Client: What surface does this minibinder cover on its target, a site-specific integrase from Lachnospiraceae?

The target sequence, possibly a single domain: MAVMKNQKTGMWEVRTYYKDWTGTRRQKTKRGFAKKSEAQEWERAFKLKDEMNINMKFKDFAELYLSDIQPRIKYNSFLTKKHIIETKILPYFGRRKLNEIRPADVIQWQNEIMKLKSNKTFL

The starting binder: PDEPLTKEQLAKFLELFFEFLNRLSEVADSSDGGEDSEEAIEEALIEFAEALSRALDVRFPEKKKSQ

Consultant: A largely hydrophobic, helical one. Binder helix 1 lies across target Phe58, Phe61, Tyr65 and Ile84, while helix 2 covers target Val106, Trp109, Ile113 and Leu116. All structures and binding effects here come from computation rather than measurement.

Client: Should I expect E3K, S25G, E42A and V58L to leave binding intact, or change it?

Consultant: Change it, for the better, by prediction. Leu58 in helix 2 rests against target Val106 instead of Ile107. Gly25 gives up a hydrogen bond to target Lys81, and Ala42 a salt bridge to Lys120, while position 3 stays peripheral. These contacts don't clearly explain the gain. This mutant becomes the parent.

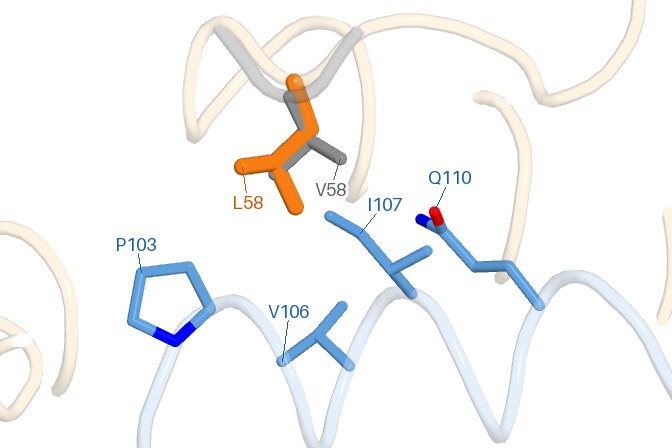
V58L near target Val106 and Ile107, with the old binder overlaid on the new pose (old side chain gray, new orange, target residues blue). Dashes in these pictures mark polar contacts in a single prediction; the discussion ignores those that don't recur across predictions.

Client: What would you expect from E15K, L21R and I46V?

Consultant: Expect weaker binding, likely. Reversing the charge at binder position 15 removes a salt bridge to target Lys28. Arg21 loses leucine's contact with target Ile85, plausibly because that spot prefers a nonpolar partner. Val46 trades target Leu116 for Met114.

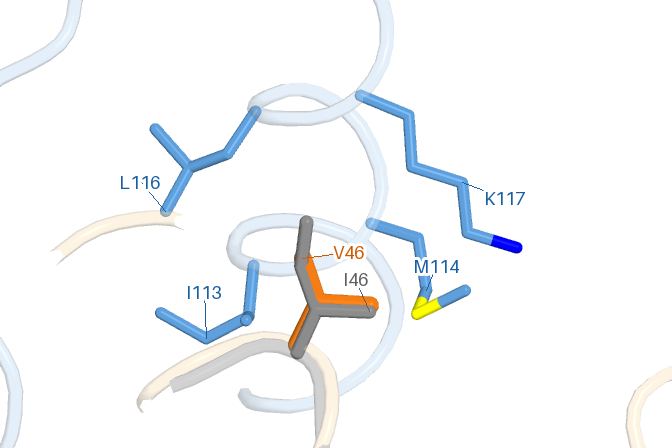
I46V beside target Met114, Leu116 and Lys117.

Client: In what direction, if any, would L24M, A42V, F48W and F60L move binding?

Consultant: Sharply downward, in the model. Binder Met24 loses leucine's snug fit against target Lys81 and Ile84. Trp48 adds target Ile89, but elsewhere helix 2 loses some packing with Leu116 and its salt bridge to Lys117, so the larger ring may unseat it.

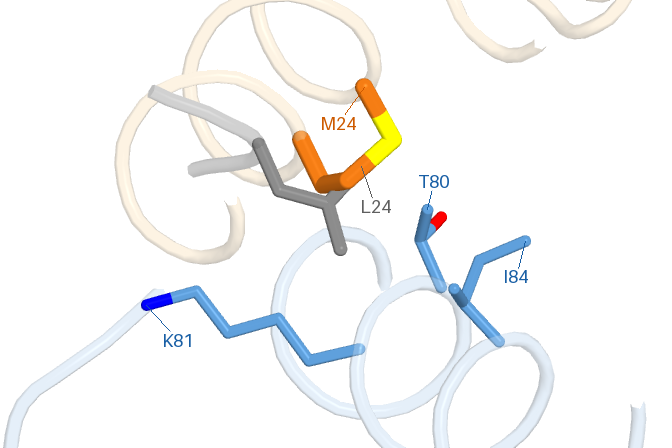
L24M beside target Thr80, Lys81 and Ile84.

Client: What's the verdict on K7R, L10I and E43R?

Consultant: Neutral. Predicted binding is about unchanged, so the parent stays. Binder Arg7 exchanges target Trp21 for Ile54, Ile10 keeps target Leu98 and adds Asn99, and position 43 has little contact to lose.

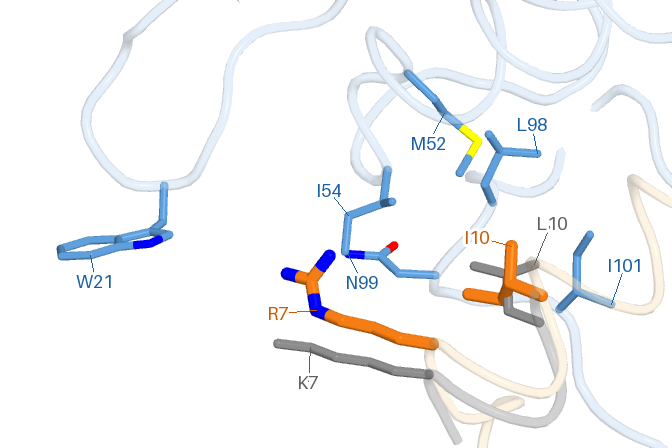
L10I and K7R among target Trp21, Ile54, Leu98 and Asn99.

Client: Would D2N, E39K, S53G and R54K leave binding intact?

Consultant: Intact, the model suggests. Binder Asn2 loses a hydrogen bond to the backbone of target Ala104, and Lys39 leaves target Lys120, so those contacts seem dispensable. Positions 53 and 54 hardly engage either way.

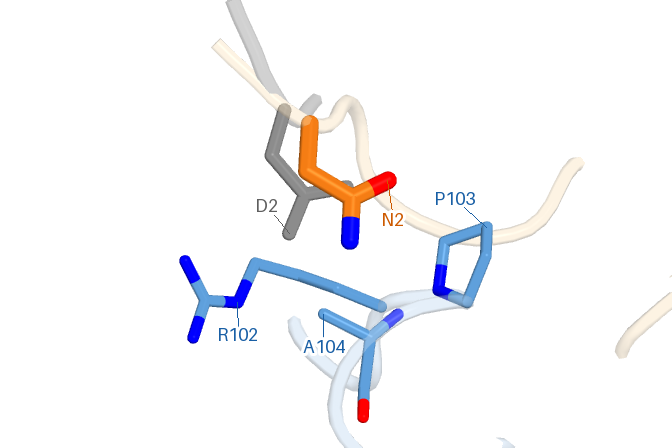
D2N beside target Arg102, Pro103 and Ala104.

Client: What would you expect with F18L, I41K and E43D?

Consultant: Expect roughly unchanged binding. Binder Leu18, still hydrophobic, retains target Ala45, Phe61 and Tyr65, though not Lys49. Lys41 leaves target Ile84 and Leu123 for Thr80, perhaps offset by a salt bridge from binder Glu39 to target Lys120.

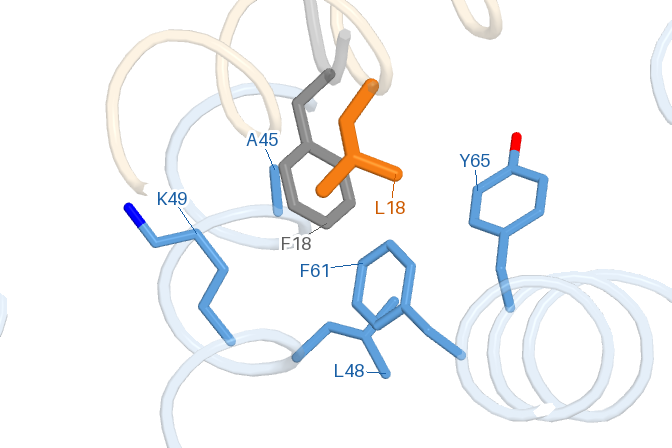
F18L among target Ala45, Lys49, Phe61 and Tyr65.

Client: Which way would L14M, D29S and E38Y move binding?

Consultant: Neither; it's predicted to stay put. Binder Met14 loses target Met52 but preserves nonpolar contact with Phe61. Ser29 drops the hydrogen bond to target Ser77, and Tyr38 only grazes target Leu123, like the glutamate it replaces.

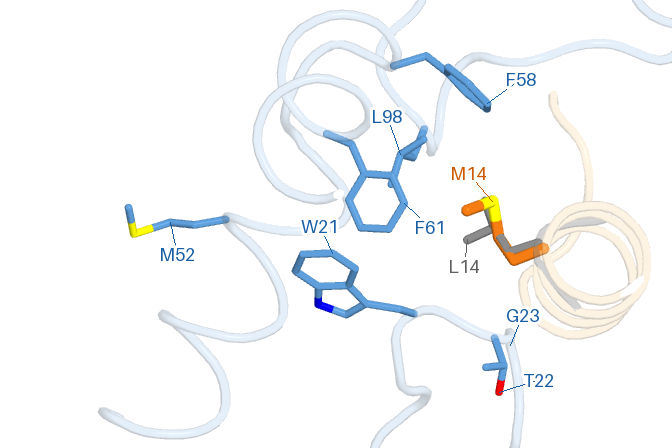
L14M near target Met52, Phe58 and Phe61.

Client: And the verdict on F17R, F20V and F48Y?

Consultant: Very unfavourable, with far weaker predicted binding. In the parent, these three rings cover target Phe58, Phe61, Ile84, Ile89 and Trp109. The mutant can't be placed reliably, so its contacts are unknown. Forcing arginine's charge into an aromatic patch is a plausible cause, though not isolated.

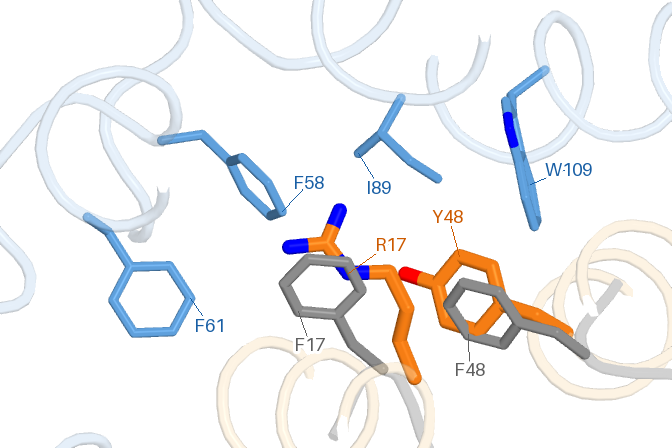
F17R and F48Y overlaid on the parent's pose, with target Phe58, Phe61, Ile89 and Trp109.

Client: Should I expect D2G, L24F, G25L and A28R to change binding?

Consultant: Yes, much for the worse, as modelled. The binder's small Ala28 nestles against target Ser77 and Thr80, whereas arginine finds no lasting partner. Leu25 gains target Ser77 and Lys81, but Phe24 loses Lys81, and Gly2 its hydrogen bond to target Ala104. Added bulk may crowd this end of helix 1.

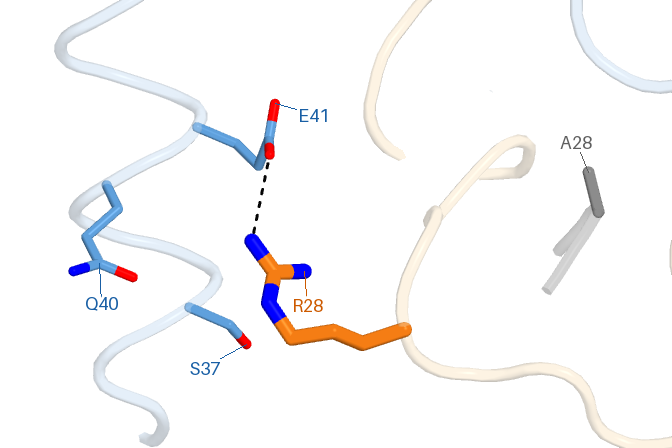
A28R with target Ser37, Gln40 and Glu41, the old binder overlaid on the new pose.

Client: What would you expect from K7G, L14Y, F18D and F20L?

Consultant: Expect weaker binding, likely. Binder Tyr14 gains a hydrogen bond to the backbone of target Leu98. However, Asp18 abandons the patch around target Phe61 and Tyr65, Leu20 leaves target Ile84, and Gly7 only brushes target Trp21. The combined loss of packing probably outweighs the gain.

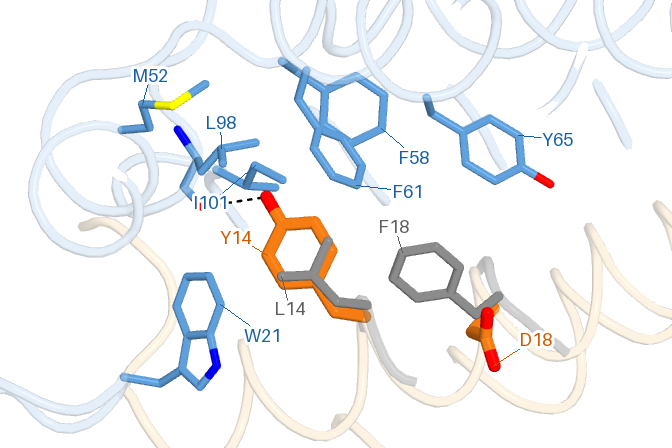
L14Y and F18D among target Trp21, Phe58, Phe61, Tyr65 and Leu98.

Client: In what direction would F18W, E19D and L24R move binding?

Consultant: Downward, by prediction. Binder Trp18 trades target Ala45 and Lys49 for Trp21 and Thr22, while position 19 remains unengaged. Arg24 loses target Lys81, possibly through charge repulsion, and binder Ala28 comes away from target Ser77 and Thr80.

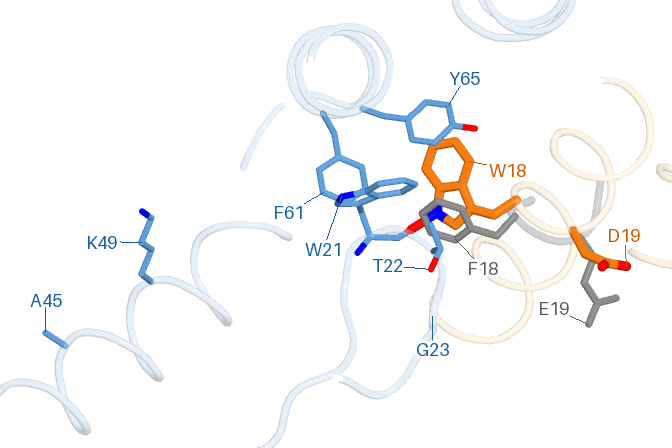
F18W and E19D with target Trp21, Thr22, Phe61 and Tyr65.

Client: What's the verdict on P1N, L21M and E38D?

Consultant: Favourable: predicted binding improves. Binder Met21 keeps target Tyr65 and Ile85 and adds Lys81, perhaps because its flexible, unbranched chain reaches further. Asp38 also settles against target Leu123, while Asn1 stays free, so no single substitution earns the credit. This mutant is now the parent.

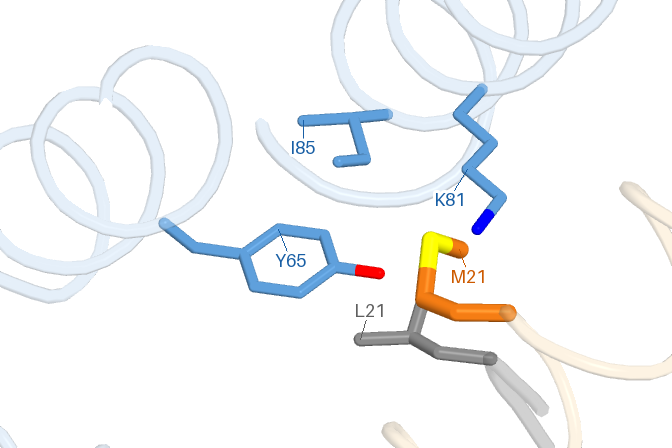
L21M among target Tyr65, Lys81 and Ile85.

Client: Would L10F, L14Q, E15D and L24N leave binding intact, or change it?

Consultant: Change it, with a large predicted loss. Binder Gln14 gives up target Lys49 and Phe61, and Asn24 loses both Lys81 and Ile84. Polar amides probably replace these leucines poorly. Phe10 keeps target Leu98, and Asp15 switches its salt bridge from target Lys28 to Lys49.

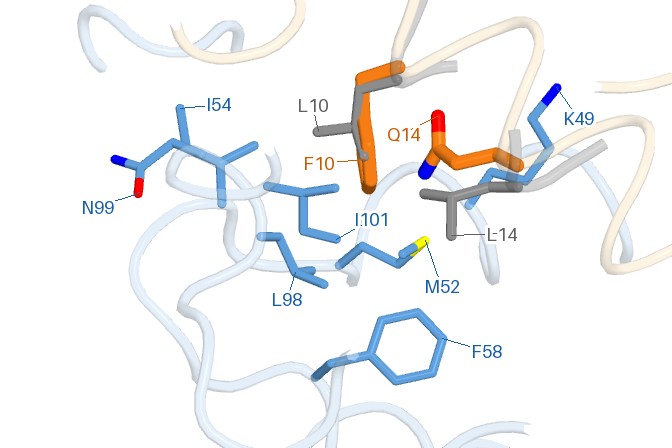
L14Q and L10F near target Lys49, Met52 and Leu98.

Client: What would you expect with L14F, E15D, A42L and E50I?

Consultant: Expect roughly unchanged binding. Binder Phe14 keeps target Met52 and Phe61 and adds Phe58 and Leu98, suitable company for a ring. That may balance Ile50 losing the salt bridge to target Lys117. Asp15 again pairs with target Lys49, making it a less likely culprit in the previous mutant.

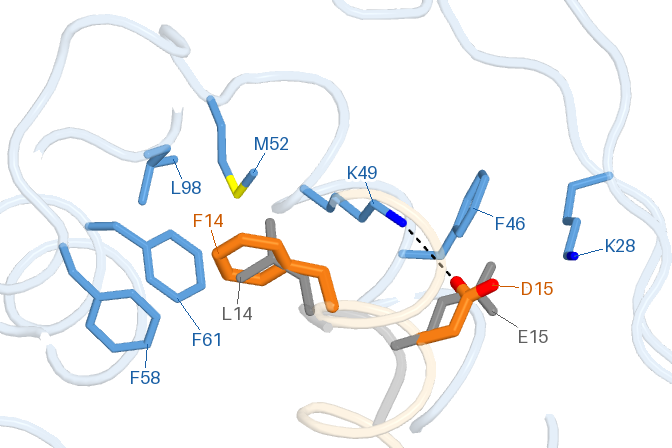
L14F and E15D among target Lys28, Lys49, Met52 and Phe61.

Client: Which way, if any, would R23A, S30N and A49Q move binding?

Consultant: No direction; it stays put in the model. Binder positions 23 and 30 lie off the interface. Gln49 keeps alanine's contacts with target Trp109 and Ile113 and a hydrogen bond to Gln110, though neighbouring binder residues lose target Met114.

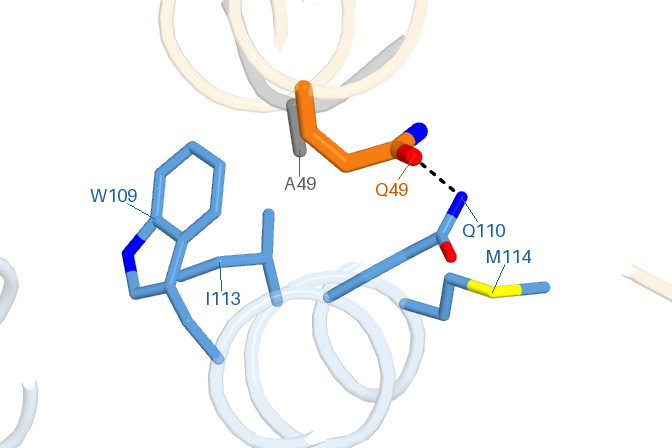
A49Q beside target Trp109, Gln110 and Ile113.

Client: Your verdict on T6S, F18N and K65A?

Consultant: Neutral, by prediction. Binder positions 6 and 65 have no stable partners. Asn18 surrenders target Ala45, Lys49, Phe61 and Tyr65 for Thr22 alone. The contacts don't explain why that costs so little.

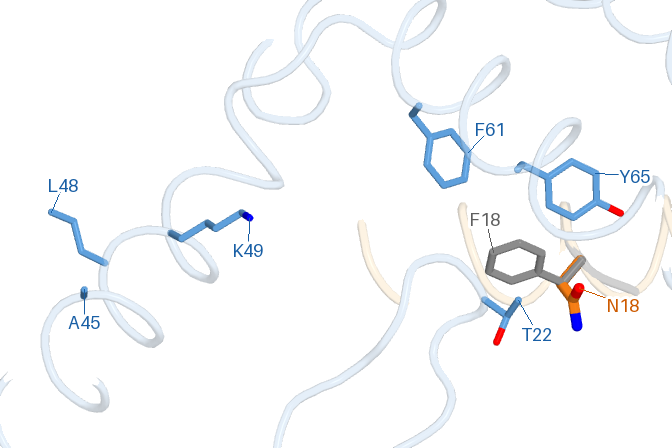
F18N with target Thr22, Ala45, Lys49, Phe61 and Tyr65.

Client: Should I expect K3Q, F48L and A49V to leave binding intact, or change it?

Consultant: Expect a change for the worse. Binder Leu48 still meets target Trp109, Val49 adds packing against target Gln110 and Met114, and position 3 remains marginal. No lost contact explains it, but leucine may match the tryptophan less well than a ring does, or branched valine may strain the helix.

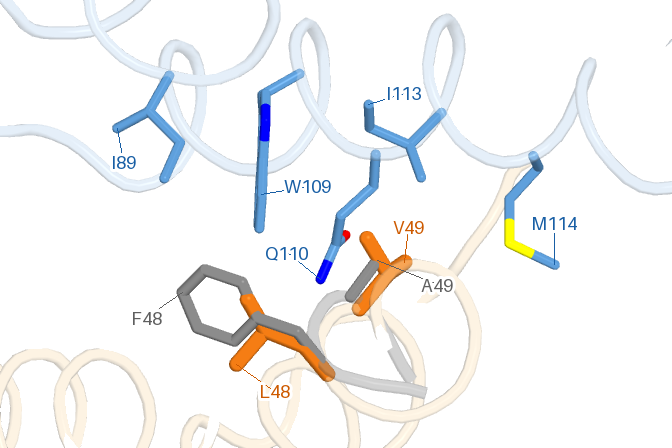
A49V and F48L near target Trp109, Gln110, Ile113 and Met114.

Client: Which design comes out best overall?

Consultant: The one carrying P1N, E3K, L21M, S25G, E38D, E42A and V58L. It is predicted to bind far better than the start, with a confidently modelled interface.

Its sequence: NDKPLTKEQLAKFLELFFEFMNRLGEVADSSDGGEDSDEAIAEALIEFAEALSRALDLRFPEKKKSQ

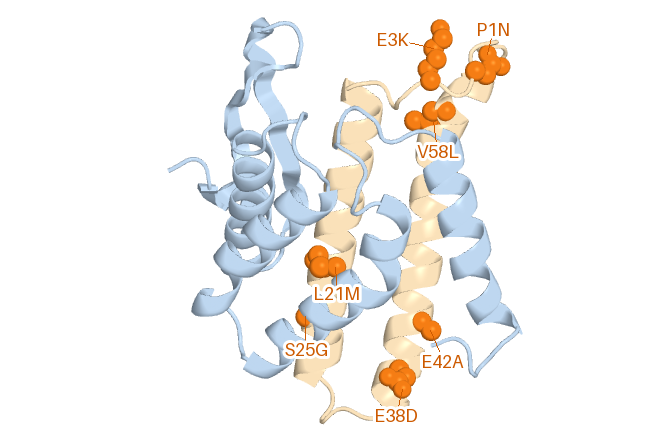
The final complex, with the target pale blue, the binder pale orange and side chains that differ from the start as orange spheres.

Client: So what does this target want from a binder?

Consultant: The predictions favour a well-fitted hydrophobic face, although grouped substitutions make each preference an inference. On helix 1, that means Phe13 and Phe17 against target Phe58, Phe20 and Leu24 against target Ile84, and a flexible nonpolar Met21 between target Tyr65, Lys81 and Ile85. Binder position 14 accepts leucine, methionine or phenylalanine, while 25 and 28 seem best kept small.

On helix 2, the favoured design sets Phe48 and Ala49 against target Trp109, Leu45 and Ile46 against target Leu116, and Leu52 and Leu56 against target Val106. Binder Leu5 adds a backbone hydrogen bond to target Ile101.

Peripheral polar positions are forgiving, and binder position 18 tolerates leucine or asparagine despite the ring's broad contact. The predictions argue against arginine at 17 or 21 and against replacing binder Leu24 or Phe48: every mutant that alters either fares worse, even when the replacement is hydrophobic.